Client: The target is large ribosomal subunit protein uL24. The site spans strands and loops, mixing basic and hydrophobic side chains.

Target sequence: MAAKIRRDDEVIVLTGKDKGKRGKVKNVLSSGKVIVEGINLVKKHQKPVPALNQPGGIVEKEAAIQVSNVAIFNAATGKADRVGFRFEDGKKVRFFKSNSETIK

Starting antibody Fv: VH: EVQLVESGGGLVQPGGSLKLSCAASGFTFSIRDMNWVRQAPGKGLEWVARIEAWVYGYDTYYADSVKDRFTISRDDSKNTAYLQMNNLKTEDTAVYYCARESLENDYALDYWGQGTLVTVSS VL: QTVVTQEPSLTVSPGGTVTLTCGSSTGAVTGENDPNWVQQKPGQAPRGLIGSTSDRLSGTPARFSGSLLGGKAALTLSGVQPEDEAEYYCLLLYSELLVFGGGTKLTVL

Computed backbone of the complex, before any changes:
Amino acid sequence: MAAKIRRDDEVIVLTGKDKGKRGKVKNVLSSGKVIVEGINLVKKHQKPVPALNQPGGIVEKEAAIQVSNVAIFNAATGKADRVGFRFEDGKKVRFFKSNSETIK
Amino acid sequence: EVQLVESGGGLVQPGGSLKLSCAASGFTFSIRDMNWVRQAPGKGLEWVARIEAWVYGYDTYYADSVKDRFTISRDDSKNTAYLQMNNLKTEDTAVYYCARESLENDYALDYWGQGTLVTVSS
Amino acid sequence: QTVVTQEPSLTVSPGGTVTLTCGSSTGAVTGENDPNWVQQKPGQAPRGLIGSTSDRLSGTPARFSGSLLGGKAALTLSGVQPEDEAEYYCLLLYSELLVFGGGTKLTVL
Repeated sequence: MAAKIRRDDEVIVLTGKDKGKRGKVKNVLSSGKVIVEGINLVKKHQKPVPALNQPGGIVEKEAAIQVSNVAIFNAATGKADRVGFRFEDGKKVRFFKSNSETIK
Repeated sequence: EVQLVESGGGLVQPGGSLKLSCAASGFTFSIRDMNWVRQAPGKGLEWVARIEAWVYGYDTYYADSVKDRFTISRDDSKNTAYLQMNNLKTEDTAVYYCARESLENDYALDYWGQGTLVTVSS
Repeated sequence: QTVVTQEPSLTVSPGGTVTLTCGSSTGAVTGENDPNWVQQKPGQAPRGLIGSTSDRLSGTPARFSGSLLGGKAALTLSGVQPEDEAEYYCLLLYSELLVFGGGTKLTVL
């Protein structure tokens, strides 16, 4: 299975409490989930970590969401898009299906 | 359980109109691209129309055989897709299926309804 | 006018192997046509089998495999079971339009 969504992609959330919000992918997890900046924020009770100078308390962190709940965002078209694959200079690259532009 | 239930079929005279509905349940309808596919009696499958999910802009696409006569639409608040059929012809006689697209595999029709029969005859 | 061509019928013995093909009048079939396969048993609604050339959809038995072969999309059944007797359609993407093949009637005997 070739990865359609990678770290640093701009994505748009398809459903749920964050539907329609956009964010950059921070992590792609092997579980088939992603962590997206500013998306699925939850409150965590964080214990102190004195070795790292981290006081405890309640913080907001992005929780993982299913990769199937996001779509890649194409800034050139201003809409969500679909990912295709092709070869350029002997390397497999991703491209936006709506305008055939390569996804960096 | 994923279900797609078509309704609204029936007998209609040539030149008439009919509106089909496809009620969806058991999955998140608003993120799925949806299709209508028909099958004339004793014949193969023919793709009719496609409507994209809201995030792609609800764009619609039609087979040449139905273009300008049929209109696909959806109401995500009711989990329902529709096919408005105008100026019906005898060659439109078929069982009409509603089909859902896979999330992982673009254009793959993973689940289908049971179909609704449309008969166009004098 | 685009035509998608499949064998009209094929016969295979239980436990045997058979390959169904799907050709395009416009040229070689590639991944850009997003080949997918649909099964329809007699008297039943269709179900999806394969998407994106080779990806098994939910509930598709492992004996079904999809590929590109000799400029065509191919569906291979290995270890065919009697319940695989059905009509099999391929579906190809052409820009924004979808076109079904004529279907292959698979007889298991």

Consultant: All structures and changes in binding here are computed, not measured. H: and L: mark the antibody's heavy and light chains, each numbered sequentially, and unprefixed residues are the target's.

Client: The first trial is H:E52D, in CDR-H2, where H:Glu52 forms a salt bridge with Arg82.

Consultant: Predicted affinity increases, and the swap is kept. H:Asp52 holds the same bridge, while L:Glu32 gains contact with Phe95. The shorter acid may let the antibody sit more comfortably.

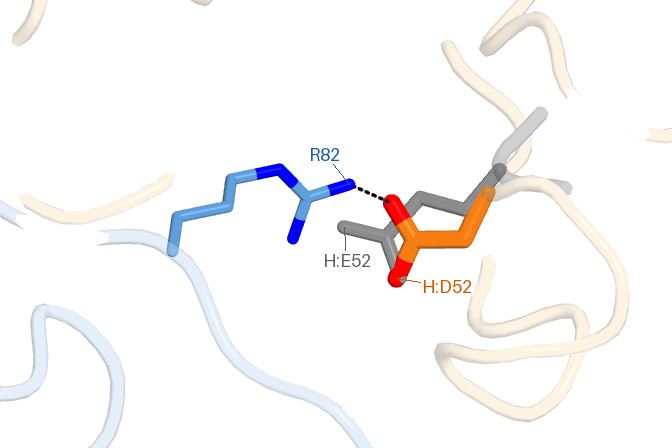
H:E52D beside Arg82, with the old side chain gray, the new one orange and target residues blue. Only one of the repeated predictions is pictured each time, with dashes for its possible hydrogen bonds; a bond that most other predictions lack is treated as absent in the text.

Client: What about L:E32D, shortening the CDR-L1 glutamate that now rests on Phe95?

Consultant: It comes out behind in the prediction. L:Asp32 only grazes Phe95, so in this setting the lost reach probably matters.

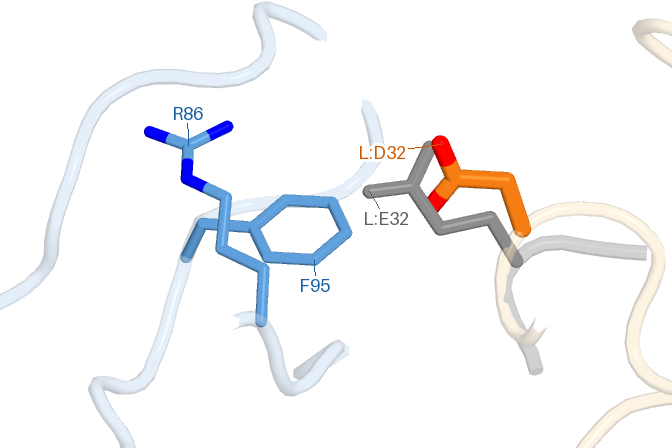
L:E32D with Arg86 and Phe95.

Client: L:D34S replaces an aspartate salt-bridged to Lys97. What happens?

Consultant: That is computed to be unfavorable. Serine hydrogen-bonds to Lys97, and several heavy-chain contacts rearrange. The lysine seems to prefer a charged partner.

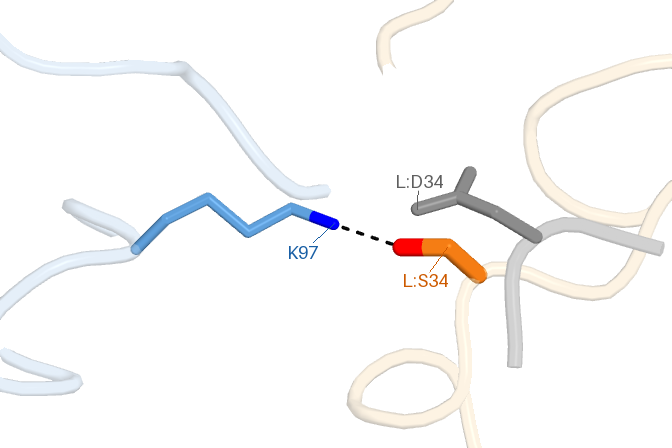
L:D34S next to Lys97.

Client: Now H:D33Y, H:D106G and L:D55A together. H:Asp33 pairs with Arg82, H:Asp106 bridges Lys4 and Lys97 while touching Arg82, and L:Asp55 lies against Met1.

Consultant: This is a far poorer predicted binder, with no reliable placement on the target. Stripping acids from a basic site is a plausible cause, though no single swap can be blamed.

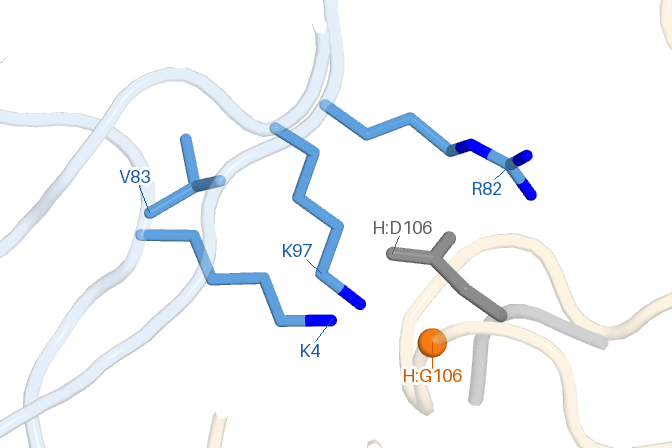
H:D106G with Lys4, Arg82, Val83 and Lys97.

Client: And H:D33S, L:E32D and L:L98T? H:Asp33 bridges Arg82, L:Glu32 touches Phe95, and L:Leu98 has no lasting contact.

Consultant: The set is predicted to stabilize the complex, and all three join H:E52D. H:Ser33 hydrogen-bonds to Arg82, which gains a salt bridge from H:Glu101 and packing from H:Tyr107. L:Asp32 touches Phe95 and makes a backbone hydrogen bond with Lys97, while H:Asp106 loses its Lys97 bridge. L:Thr98 stays unengaged. Reorganization around Arg82 may help, but the credit cannot be divided.

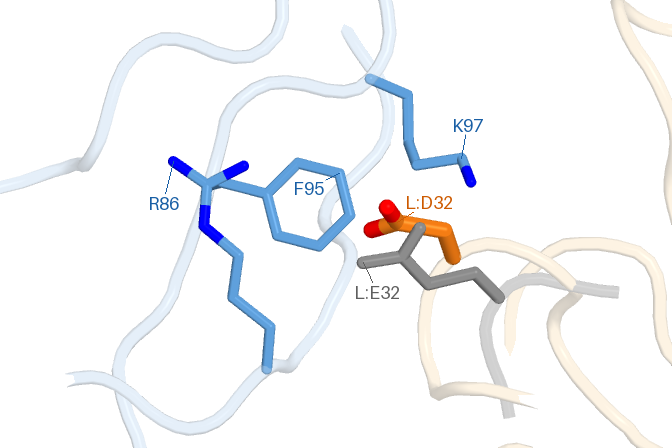
L:E32D among Arg86, Phe95 and Lys97.

Client: H:S33D puts aspartate back where serine hydrogen-bonds to Arg82. How does that fare?

Consultant: Predicted affinity decreases sharply. H:Asp33 bridges Arg82 and H:Asp106 regains Lys97, but H:Glu101 loses Arg82, and L:Asp32 lets go of Phe95 and Lys97. H:Asp33 and H:Glu101 may compete for the arginine, so a new salt bridge need not be a net gain.

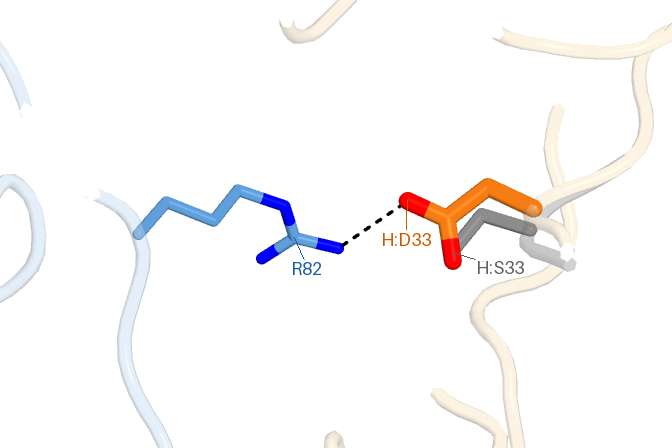
H:S33D beside Arg82.

Client: Suppose H:S33D comes with H:E101S and L:D55Y. H:Ser33 and H:Glu101 both hold Arg82, and L:Asp55 just brushes Met1.

Consultant: The combination is predicted to destabilize the complex. H:Asp33 bridges Arg82, H:Ser101 has no stable partner, and L:Tyr55 leans on Met1. L:Asp32 again loses Phe95 and Lys97, which may contribute.

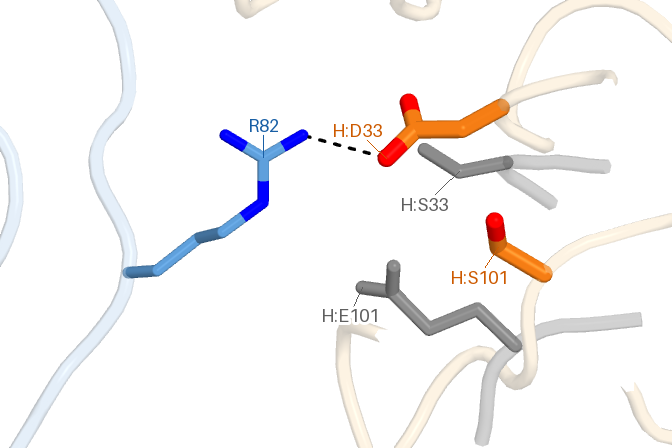
H:S33D and H:E101S around Arg82.

Client: Next is H:W54I. This CDR-H2 tryptophan lies against Leu14 and Lys19 and hydrogen-bonds to the Leu14 backbone.

Consultant: It is computed to be strongly unfavorable. Isoleucine makes no persistent contact, probably because it cannot span the surface that the broad indole ring covers.

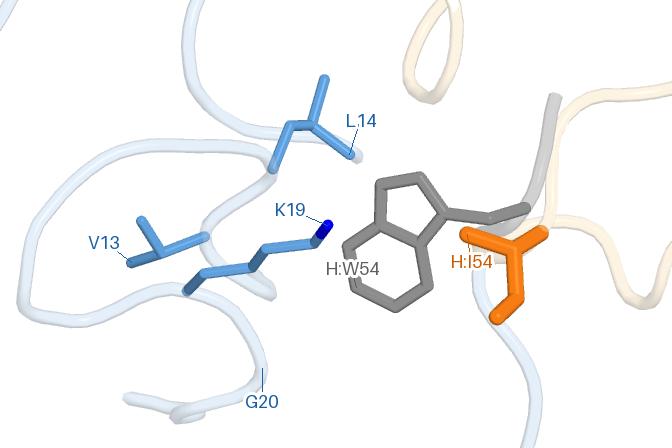
H:W54I with Val13, Leu14, Lys19 and Gly20.

Client: What of H:V55R, H:Y56W and L:G31L? H:Val55 sits on Ile12 and Leu14, H:Tyr56 covers Ala80, Asp81 and Arg82, and L:Gly31 skims Phe85.

Consultant: They come out far behind in the prediction, and the binding arrangement is uncertain. Added bulk, or a charge on the hydrophobic patch, could be responsible, but the swaps are not separated.

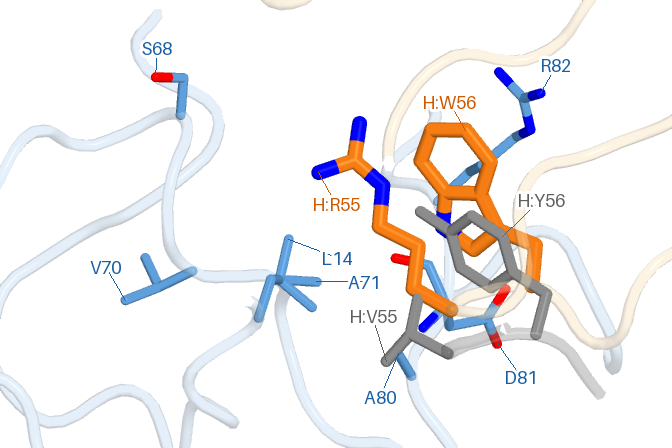
H:V55R and H:Y56W with Leu14, Ala80, Asp81, Arg82 and their neighbors.

Client: H:W54Y puts a different aromatic in place of the tryptophan on Leu14 and Lys19.

Consultant: The result is a much poorer predicted binder. Tyrosine keeps the backbone hydrogen bond and the Lys19 contact but loses the packing against Leu14. Together with the isoleucine result, this suggests that covering Leu14 is what counts.

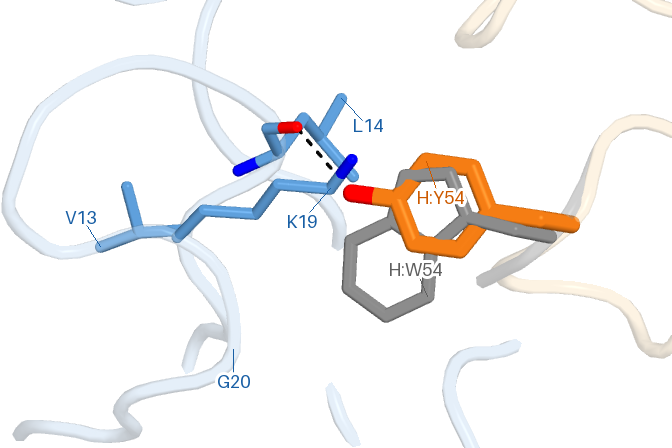
H:W54Y with Val13, Leu14, Lys19 and Gly20.

Client: How about H:S33D, H:E101S and L:D32N? The old heavy-chain residues engage Arg82, and L:Asp32 meets Phe95 and Lys97.

Consultant: Predicted affinity is about level, so the best design so far stands. H:Asp33 takes over the Arg82 bridge, H:Asp106 regains Lys97, and L:Asn32 keeps only Phe95. Removing H:Glu101 may make H:Asp33 tolerable, though the light-chain swap clouds that reading.

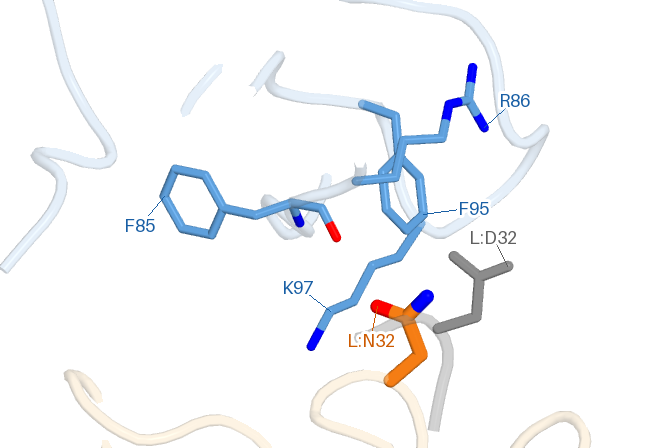
L:D32N with Phe85, Arg86, Phe95 and Lys97.

Client: Take H:E101N, H:E104L and L:D32E. H:Glu101 bridges Arg82, H:Glu104 hardly reaches Lys4 and Ser68, and L:Asp32 contacts Phe95 and Lys97.

Consultant: Predicted affinity decreases. H:Leu104 makes a backbone hydrogen bond with Lys4, and L:Glu32 keeps Phe95 while trading Lys97 for an Arg86 salt bridge. However, H:Asn101 leaves Arg82, and H:Trp54 loses its hydrogen bond. Having no acid at either H:33 or H:101 may be the cost.

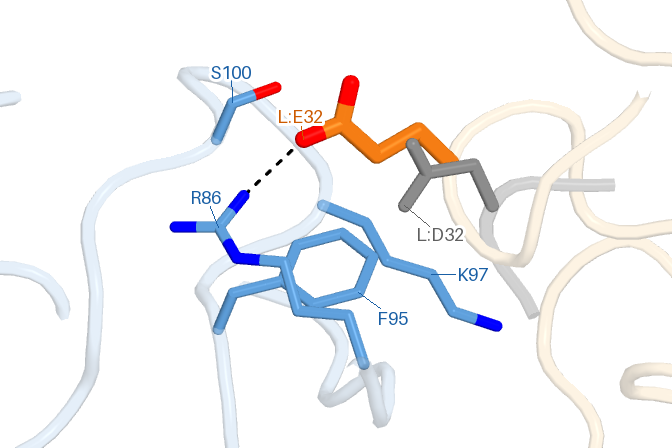
L:D32E with Arg86, Phe95, Lys97 and Ser100.

Client: L:G31A adds a methyl to the glycine that skims Phe85. Does it matter?

Consultant: The prediction is essentially unchanged, and the swap is not kept. Alanine finds no partner. H:Trp54 loses its hydrogen bond and H:Val55 its Ile12 contact, suggesting that neither interaction is essential.

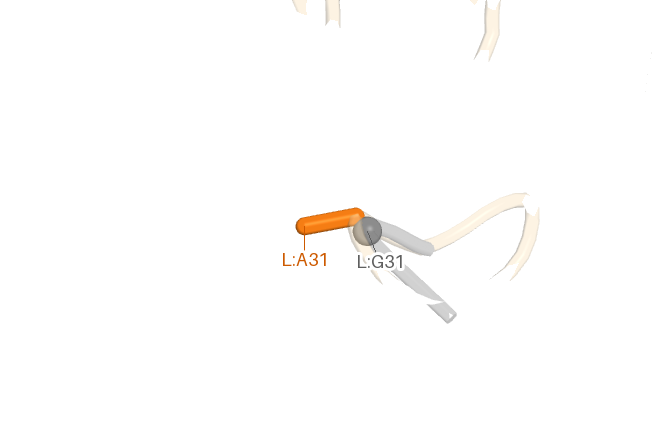
L:G31A, with the old binder overlaid on the new pose and no target residue near enough to draw.

Client: Then H:S33E, H:R50Y and L:L93W. H:Ser33 hydrogen-bonds to Arg82, H:Arg50 puts a like charge near it, and L:Leu93 lightly touches Lys97.

Consultant: These are predicted to destabilize the complex severely, leaving no trustworthy pose. Three larger side chains may crowd the interface, but there are no contacts to confirm it.

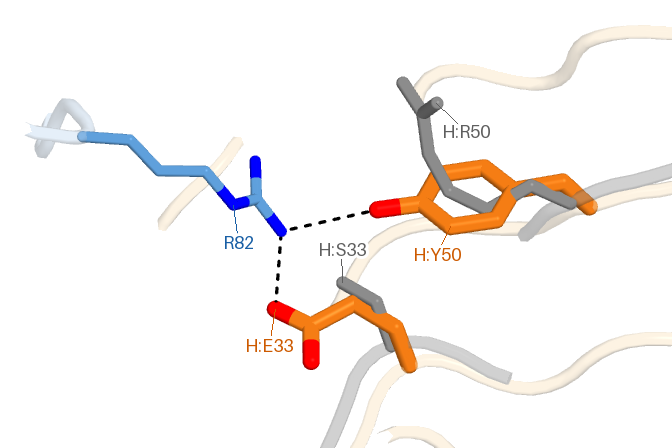
H:S33E and H:R50Y around Arg82.

Client: H:D110A removes a CDR-H3 acid that has no regular contact with the target.

Consultant: It comes out far ahead in the prediction and is carried forward. Alanine makes no steady contact either, yet H:Ile31 now touches Thr15, and H:Arg32 and H:Tyr56 hydrogen-bond to the backbones of Ser68 and Asp81, respectively. The effect looks indirect, perhaps through loop shape, and the contacts do not settle why.

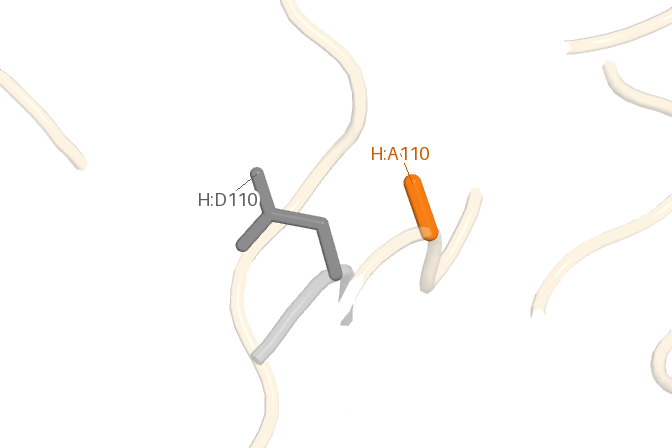
H:D110A, with no target residue close enough to show.

Client: What does H:R50W do, replacing the positive charge near Arg82?

Consultant: It is computed to be unfavorable. Tryptophan lies against Arg82, but that arginine loses a salt bridge from H:Asp106 and a hydrogen bond from H:Tyr107. The ring's bulk probably costs more than any relief from repulsion returns.

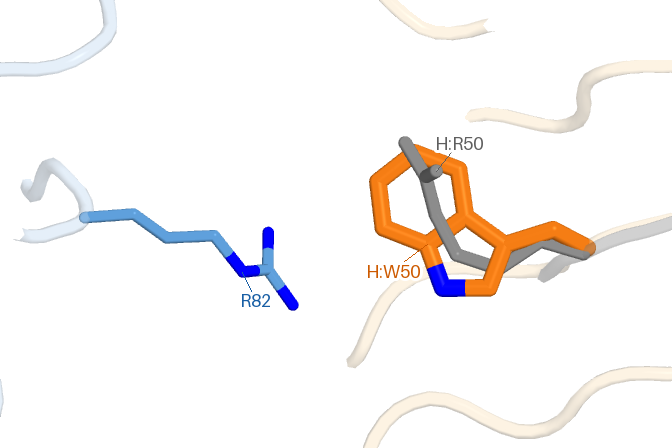
H:R50W beside Arg82.

Client: And H:Y56Q? The tyrosine covers Ala80, Asp81 and Arg82 and bonds to the Asp81 backbone.

Consultant: Predicted binding barely moves, and tyrosine stays. Glutamine holds none of those contacts, so they apparently contribute less than their extent suggests.

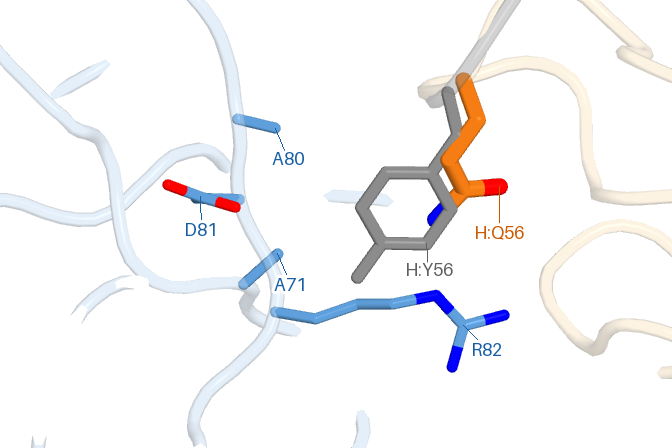
H:Y56Q with Ala71, Ala80, Asp81 and Arg82.

Client: H:D52N turns an aspartate bridging Arg82 into its neutral amide.

Consultant: Predicted affinity decreases steeply. Asparagine still hydrogen-bonds to Arg82, but H:Tyr107 loses its hydrogen bond there and H:Val55 slips off Ile12. Since the size is similar, the missing charge is the likely cause.

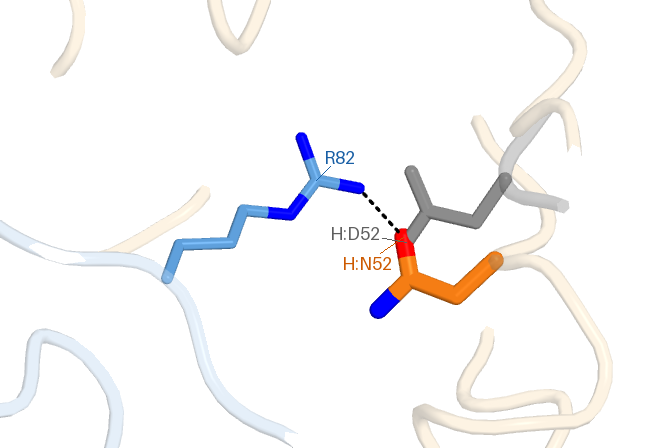
H:D52N beside Arg82.

Client: Which design is best overall?

Consultant: The one carrying H:D33S, H:E52D, H:D110A, L:E32D and L:L98T. It is a far better predicted binder than the start, with a confidently modelled interface.

Its sequence: VH: EVQLVESGGGLVQPGGSLKLSCAASGFTFSIRSMNWVRQAPGKGLEWVARIDAWVYGYDTYYADSVKDRFTISRDDSKNTAYLQMNNLKTEDTAVYYCARESLENDYALAYWGQGTLVTVSS VL: QTVVTQEPSLTVSPGGTVTLTCGSSTGAVTGDNDPNWVQQKPGQAPRGLIGSTSDRLSGTPARFSGSLLGGKAALTLSGVQPEDEAEYYCLLLYSELTVFGGGTKLTVL

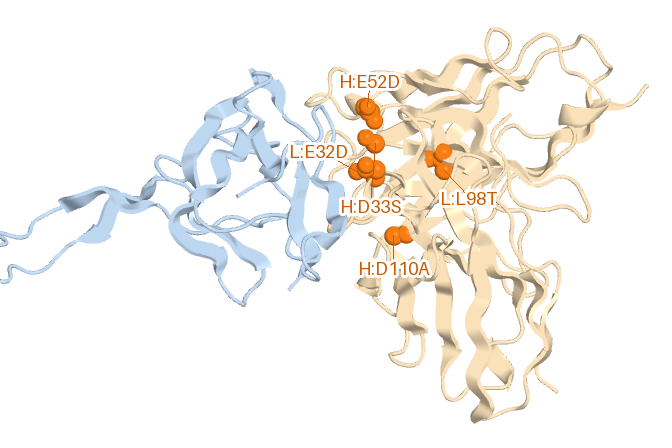
The whole final complex, with the target pale blue, the binder pale orange and side chains that differ from the start as orange spheres.

Client: So what does this target want from a binder?

Consultant: The predictions favor carefully placed acids around Arg82: a short one at H:52, supported by H:Glu101 and H:Asp106, with small, neutral H:Ser33 and aromatic H:Tyr107 alongside. They favor tryptophan at H:54 over Leu14, next to hydrophobic H:Val55, as well as an acid at L:34 for Lys97 and a side chain at L:32 that stays on Phe95. Away from the contacts, alanine is preferred to aspartate at H:110, while H:56 and L:31 tolerate some change.

They argue against neutralizing H:52 or L:34, shrinking H:Trp54, placing acids at both H:33 and H:101, and putting a bulky ring at H:50.